How does a binder hold a surface where greasy and charged groups sit side by side? This site on the protein TonB mixes valines and alanines with acidic and basic side chains, spread over strands, loops and helical turns. Covering the nonpolar parts usually helps, but any charge buried along the way needs a partner.

The target sequence: MQHAFHRALNVAAIAAAMALSQPVFAGNPIKRVDPVYPAEAARAGTTGYVEVEYSVGPDGKVTDVSVVDAKPGRVFVAAAVKAVKQWEFAPGESHGKVKLEFKL

The starting binder, a nanobody: QVQLQESGGGLVQAGGSLRLSCAASGSISGFDLIDWDRQAPGKQRELVATIFRRGITNYADSVKGRFTISRDNAKNTVYLQMNSLKPEDTAVYYCNAGRVGEDFRGYSYWGQGTQVTVSS

Co-folded model of the target and the binder:
């Protein structure tokens, strides 16, 4: 016979709210702009993706866009960044990440 | 504007290795990506390898498993380690630093290139 003792840790959790800088993730954009497929890539039948991170300012506008990954290299990067820079969100500072697919 | 200088090219036997360097005159942290491209005489420039700001890498199928791109932010330098070299790898190799400007255009800054010759 094995005795199981349960011990509750009596931690008086002082809810010092963890107001440390956790990122607020953006929801869906309220205004979306699709990327323009680069003409040379369309003619060559090139497909791929771009993954970006972005910051949203207090007015809901995109303030910064960073490329995280892309394939092939630089082919779609400018189109993706141009599109995401034109997105708009609900007011309030936030951050987001998106993978934009380029399919023919 | 940042200036780029490639080095480390030369003549090597098939199956050999070379390490290329791309030294920048300033910080490389402001670029979205850094590429190695190559161009053989009479051929179109070919993308070989890419490293992104956060360290993810991509390779052309023709070099995957043989070439490795890396960076040293403290030295403002990007490297291309080339192993198991083939005569088909003979080309001028260029580094390219790219960013997207506030006008939403892609800007590229190219080095002058370094010759790699692989003999059989």

Residues are numbered sequentially along each chain, not by an antibody scheme. All structures and binding effects here come from computation, not experiment. Each variant is a change to the binder, made on the best design so far, the incumbent, and compared with it.

At the start, the binder's D35 and D37 form salt bridges with the target's R74. Its second binding loop, CDR2, lies along target residues V67 to A70, while CDR3 meets the helical stretch from V77 to K85.

## Methionine at 106

Problem: What does G106→M do in CDR3?

Solution: It is predicted to be strongly beneficial. Glycine only grazes the target's A78, whereas methionine lies against R74 and V77. The binder's N96 and S108 also gain hydrogen bonds to that arginine, though D37 loses its salt bridge. A flexible, nonpolar side chain probably covers surface that glycine leaves bare. This variant becomes the incumbent.

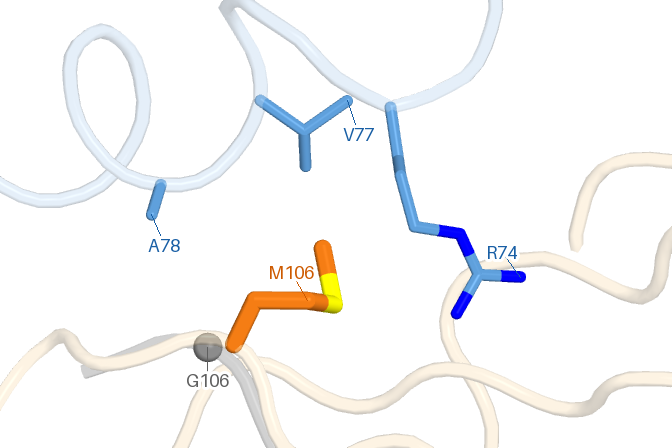
G106→M beside target R74, V77 and A78, with the old side chain gray, the new one orange and target residues blue. Each close-up shows one of several predicted models, with close polar atoms joined by dashes; the discussion ignores those that don't recur across predictions.

## Asparagine at 32

Problem: How does D32→N, which removes a charge from CDR1, fare?

Solution: The variant is expected to be a weaker binder. Aspartate rests against the target's V67, but asparagine hardly reaches it. The binder's N58 also loses its hydrogen bond to the backbone of target A70. The strand may be held less snugly, though it is unclear why such a similar shape would do this.

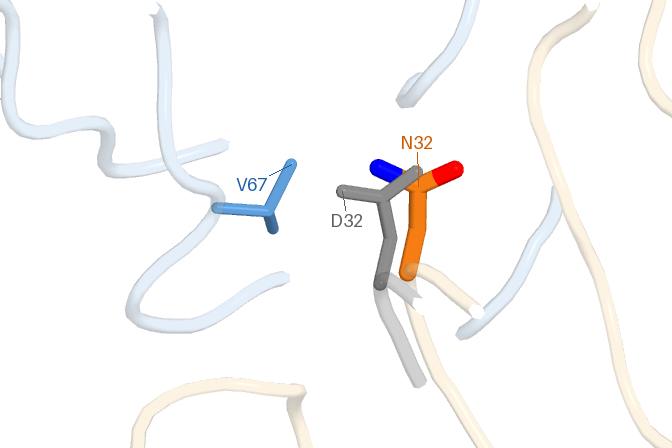
D32→N with target V67.

## Alanine at 98

Problem: What comes of adding a methyl group to CDR3 with G98→A?

Solution: The change is predicted to be neutral. Alanine makes fuller contact with the target's R74, and the binder's D37 regains its salt bridge. However, binder residues N96 and M106 lose their hold on that arginine, so gains and losses plausibly cancel. Glycine stays.

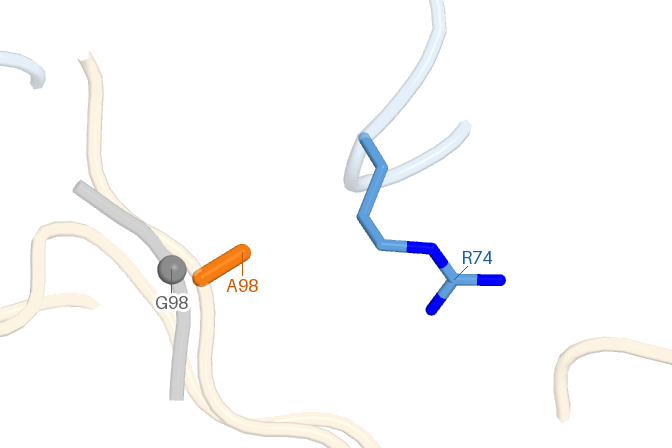
G98→A with target R74.

## Phenylalanine at 32

Problem: How does CDR1 respond to an aromatic ring, D32→F?

Solution: The predicted effect is strongly negative. The ring keeps contact with the target's V67 and reaches V81, while the binder's I56 comes away from target D69. Phenylalanine against valines looks like good chemistry, and the contacts do not explain so large a penalty. The ring may simply be too bulky here.

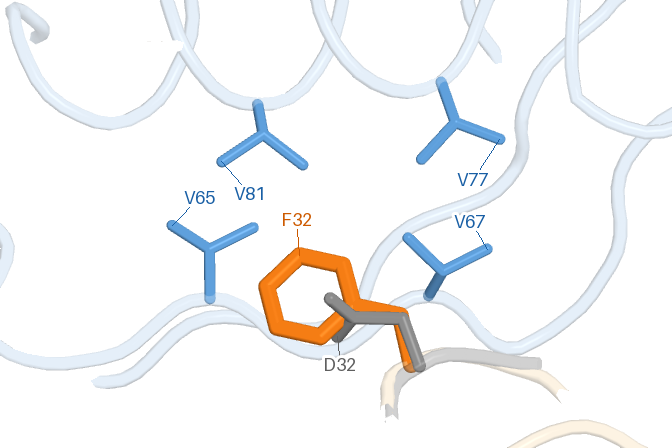
D32→F with target V65, V67, V77 and V81.

## Methionine at 104

Problem: What happens when F104→M swaps a CDR3 ring for a flexible chain?

Solution: It is predicted to be deleterious. Phenylalanine touches the target's V81, K82 and K85, and methionine keeps only the lysines. Hydrogen bonds from the binder's N96 and S108 to target R74 also disappear, although the D37 salt bridge returns. A floppy chain may sit less securely on this helix.

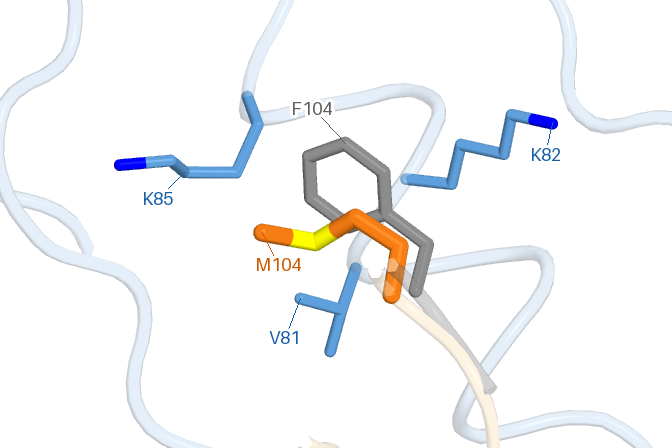
F104→M with target V81, K82 and K85.

## Aspartate at 58

Problem: What does a negative charge in CDR2, N58→D, bring?

Solution: A weaker binder is expected. Asparagine hydrogen-bonds to the target's D69 and to the backbone of A70. Aspartate gives up these bonds and forms a salt bridge with target K71, but it also sits close to the like charge of D69. Repulsion and the loss of a hydrogen-bond donor probably outweigh the new pairing.

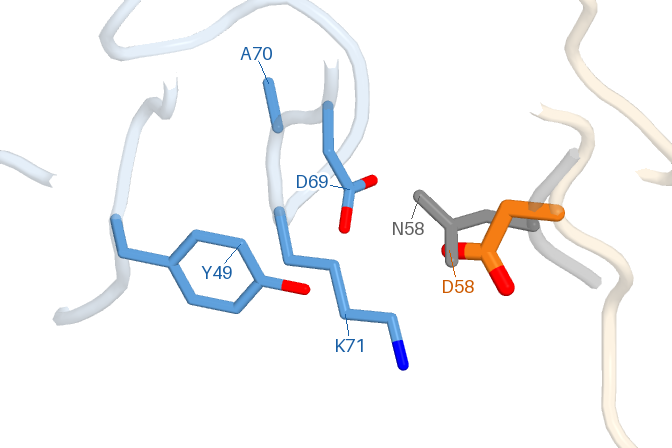
N58→D with target Y49, D69, A70 and K71.

## Leucine at 52

Problem: How does a smaller hydrophobic residue in CDR2, F52→L, compare?

Solution: The predicted effect is positive. Phenylalanine spans the target's V67 to A70, while leucine touches only D69. Elsewhere, the binder's L33 meets target G73 and its D35 gains a hydrogen bond to the R74 backbone, as N96 and S108 lose their bonds to that arginine. Less bulk may let CDR1 settle closer. The new incumbent carries G106→M + F52→L.

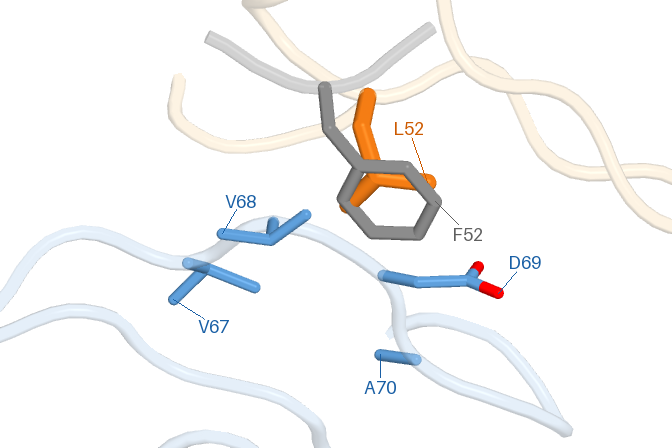
F52→L with target V67, V68, D69 and A70.

## Histidine at 58

Problem: What is the effect of N58→H in CDR2?

Solution: This change is predicted to be beneficial. Histidine keeps the hydrogen bond to the target's D69 and the contact with K71, but drops the bond to the A70 backbone. The binder's D32, R54 and F104 gain contacts along the target's strands, while its L47 lifts away. Histidine can donate a hydrogen bond, unlike aspartate, and its ring may suit the lysine's hydrocarbon stem better than an amide does. The change joins the incumbent.

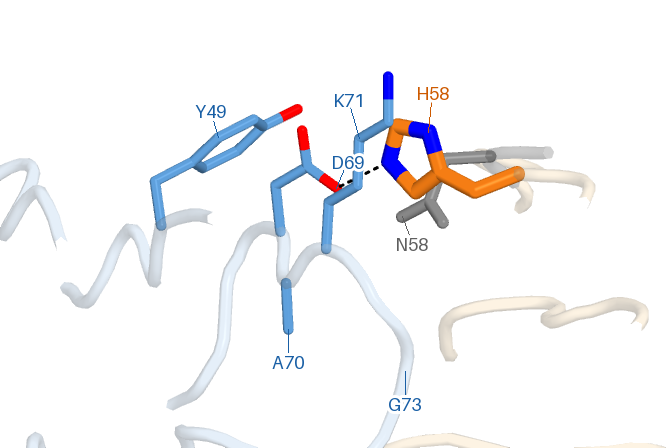
N58→H with target Y49, D69, A70, K71 and G73.

## Valine at 104

Problem: What follows from shortening this CDR3 side chain with F104→V?

Solution: No real change in binding is predicted. In this incumbent, phenylalanine covers the target's T63 to V65 as well as V81 and K85, and valine retains only V65 and K85. In possible compensation, the binder's V100 reaches target V65 and its D32 hydrogen-bonds to the V67 backbone. A ring seems dispensable here, but phenylalanine stays.

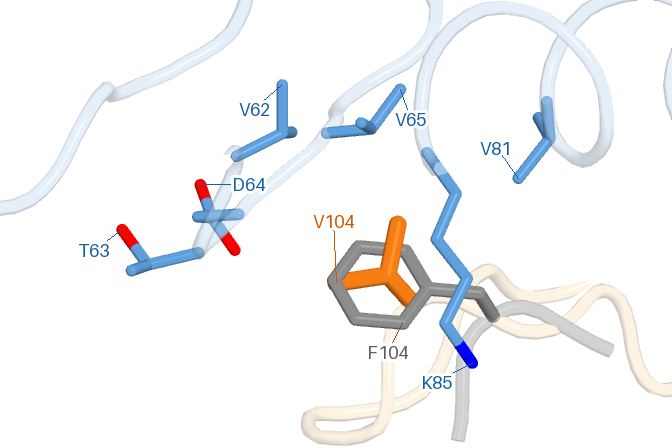
F104→V with target V62, T63, D64, V65, V81 and K85.

## Tryptophan at 35

Problem: What does D35→W do at the end of CDR1?

Solution: The variant is expected to be a much weaker binder. Aspartate touches the target's G73 and grips R74 through both a salt bridge and a backbone hydrogen bond. Tryptophan merely leans against the arginine, and the binder's D37 loses its salt bridge too. The large ring probably leaves that positive charge covered but unpaired.

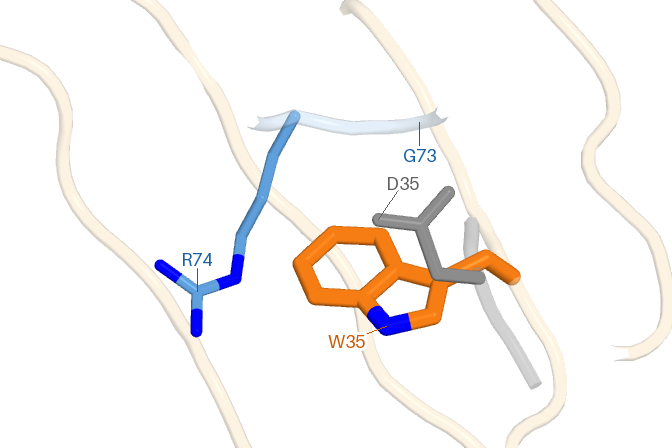
D35→W with target G73 and R74.

## Glutamate at 33

Problem: How does another acid in CDR1, L33→E, fare?

Solution: Its predicted effect is negative. Like leucine, glutamate contacts the target's G73 and R74, and it adds a hydrogen bond to the arginine's backbone. Yet the binder's D35 loses its own bond to that backbone, and no new salt bridge forms. The likely cost is a partly buried charge close to existing acids.

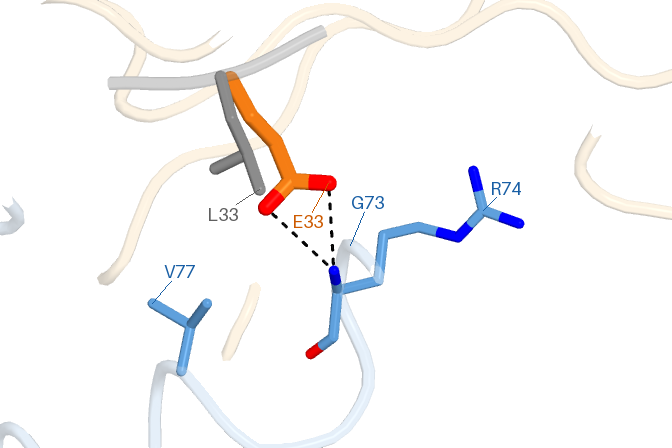
L33→E with target G73, R74 and V77.

## Glutamate at 96

Problem: What about an acid at the base of CDR3, N96→E?

Solution: The change is predicted to be deleterious. Asparagine simply touches the target's R74, whereas glutamate forms a salt bridge with it. At the same time, the binder's D37 loses its salt bridge and D35 its backbone hydrogen bond to that arginine. The new acid appears to compete for a partner that is already taken.

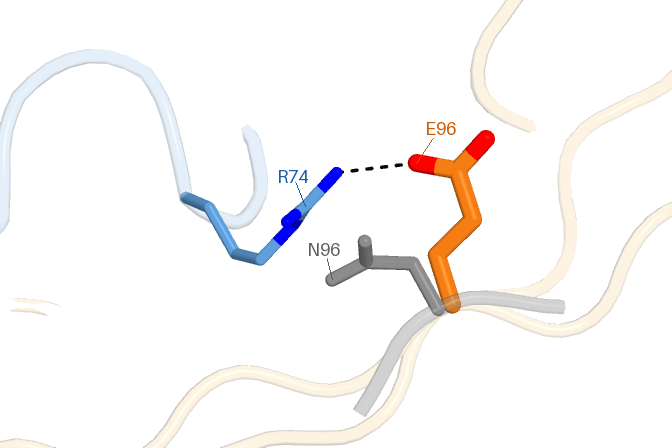
N96→E with target R74.

## Histidine at 56

Problem: What does a polar ring in CDR2, I56→H, change?

Solution: The predicted effect is neutral. Either side chain rests against the target's D69, and histidine makes no hydrogen bond to it. The binder's R54 gains a bond to target S66, and its K64 moves away from the like-charged target K71, without evident benefit. Isoleucine stays.

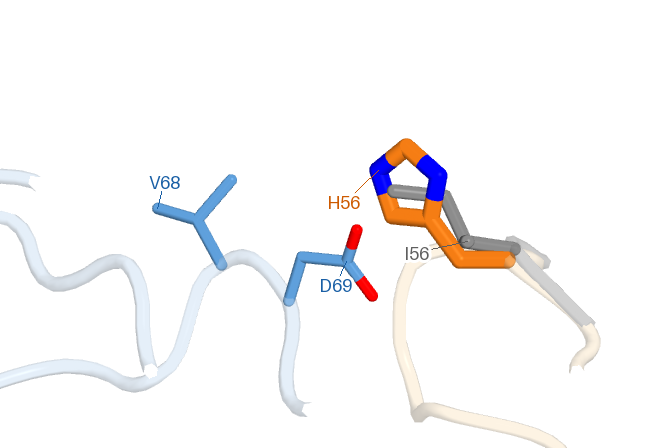
I56→H with target V68 and D69.

## Phenylalanine at 52

Problem: With histidine now at 58, what does the reversal L52→F do?

Solution: It is predicted to be strongly deleterious. The ring again spreads from the target's D69 over V67, V68 and A70. Meanwhile the binder's L33 leaves target G73, D35 loses its hydrogen bond to the R74 backbone, and D37 loses its salt bridge. This supports the inference that bulk at 52 buys strand contact at the expense of the grip around the arginine.

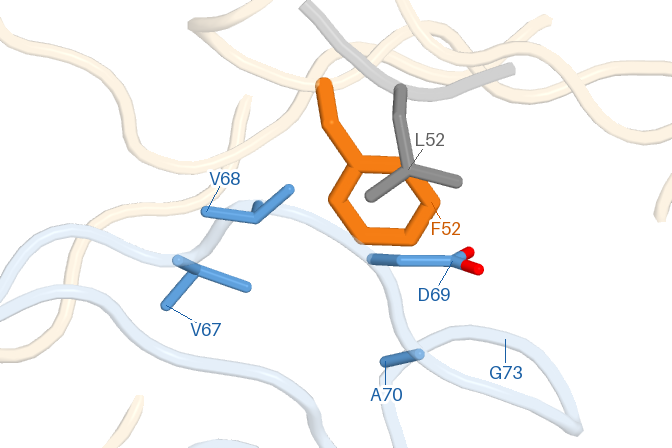
L52→F with target V67, V68, D69, A70 and G73.

## Alanine at 32

Problem: What happens when D32→A trims this CDR1 residue?

Solution: The variant is expected to bind about as well as the incumbent, which is kept. Alanine preserves the contact with the target's V67, so the charge seems unnecessary. Asparagine and phenylalanine were tried on an earlier incumbent, but together the results suggest that this position suits a small residue that still reaches the valine.

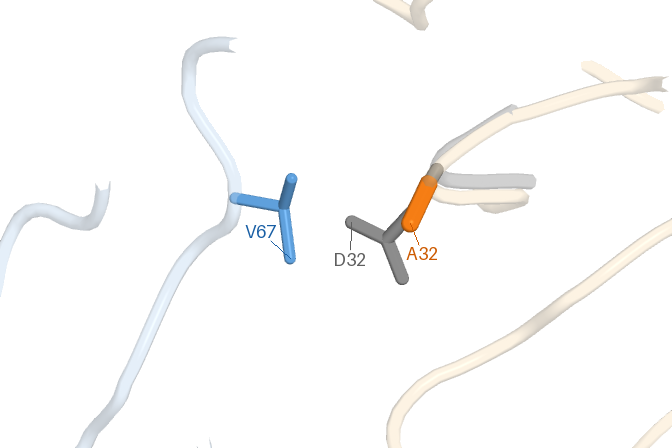
D32→A with target V67.

## Valine at 33

Problem: How does the shorter L33→V compare in CDR1?

Solution: It is predicted to be neutral. Valine meets the target's G73 and R74 just as leucine does, and the other contacts hold. Leucine's extra length apparently adds little, but there is no gain from replacing it.

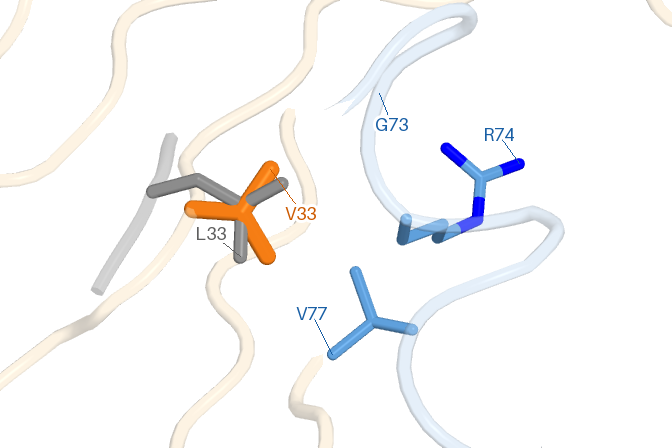
L33→V with target G73, R74 and V77.

## Tyrosine at 96

Problem: What does an aromatic side chain in CDR3, N96→Y, contribute?

Solution: Binding is expected to stay much the same. Tyrosine takes over asparagine's contact with the target's R74 and, unlike glutamate, leaves the surrounding salt bridges intact. There seems to be room for an uncharged ring, without a reward for it. Asparagine stays.

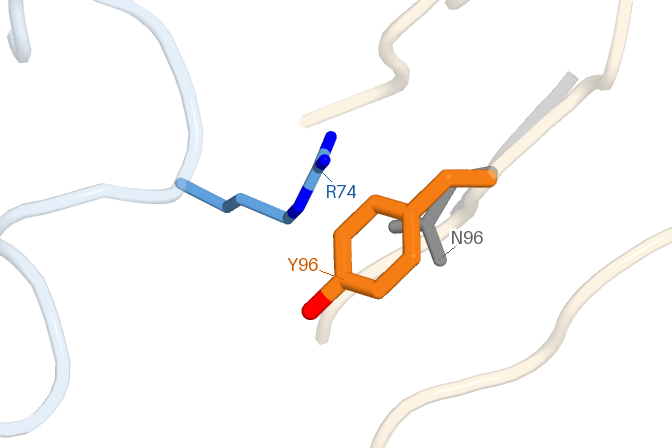
N96→Y with target R74.

## Isoleucine at 33

Problem: Does moving a branch point in CDR1 with L33→I matter?

Solution: A neutral effect is predicted, so the incumbent stands. Isoleucine keeps the contacts with the target's G73 and R74, and the binder's L47 gains some with target P72 and G73. Set beside valine and glutamate, this suggests that nonpolar character matters more here than exact shape.

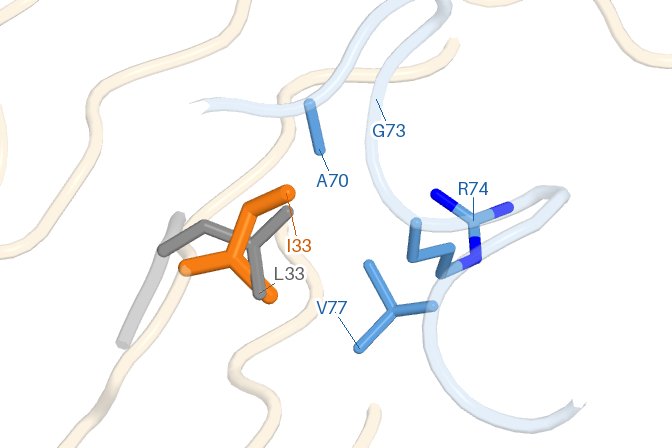
L33→I with target A70, G73, R74 and V77.

## Phenylalanine at 96

Problem: How does N96→F, a ring without the hydroxyl, fare in CDR3?

Solution: The change is predicted to be neutral and is not carried forward. Phenylalanine lies against the target's R74, as asparagine and tyrosine do, with no other contacts altered. A polar group appears optional at this position.

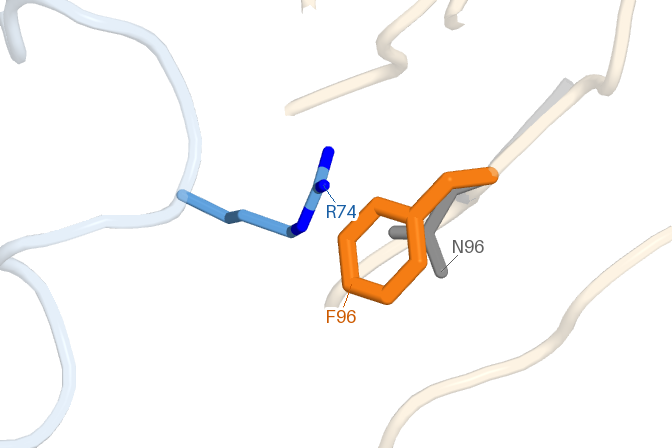
N96→F with target R74.

## What this target wants

The best design carries G106→M + F52→L + N58→H and is expected to be a much stronger binder than the starting nanobody, with a confidently modelled interface.

Its sequence: QVQLQESGGGLVQAGGSLRLSCAASGSISGFDLIDWDRQAPGKQRELVATILRRGITHYADSVKGRFTISRDNAKNTVYLQMNSLKPEDTAVYYCNAGRVGEDFRMYSYWGQGTQVTVSS

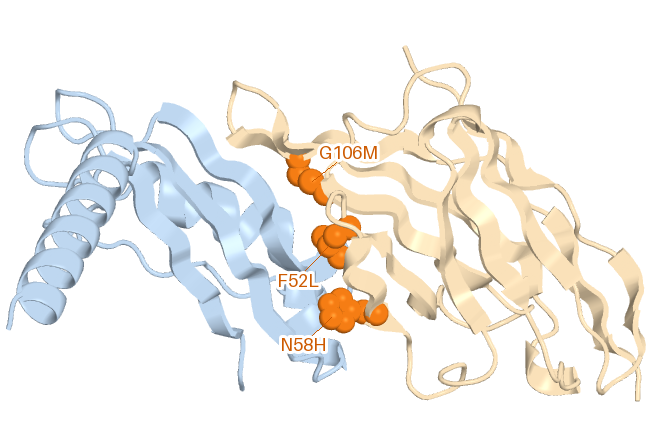
The whole final complex, with the target pale blue, the binder pale orange and the side chains that differ from the start as orange spheres.

The predictions favor an interface built around the target's R74, with the binder's D35 and D37 supplying its salt bridges. Nearby, binder position 33 suits a branched nonpolar residue, and 96 accepts an uncharged amide or ring.

Along the target's V67 to K71, they favor a small residue such as aspartate or alanine at binder position 32, leucine at 52, and histidine at 58 to hydrogen-bond with target D69. On the helical side, methionine at binder position 106 covers target V77 and A78, while phenylalanine or valine serves at 104.

The predictions argue against large rings at binder positions 32, 35 and 52, new acids at 33, 58 and 96, asparagine at 32 and methionine at 104. Above all, an extra contact or salt bridge is no guarantee of a predicted gain, especially when it disturbs the existing hold on the target's R74.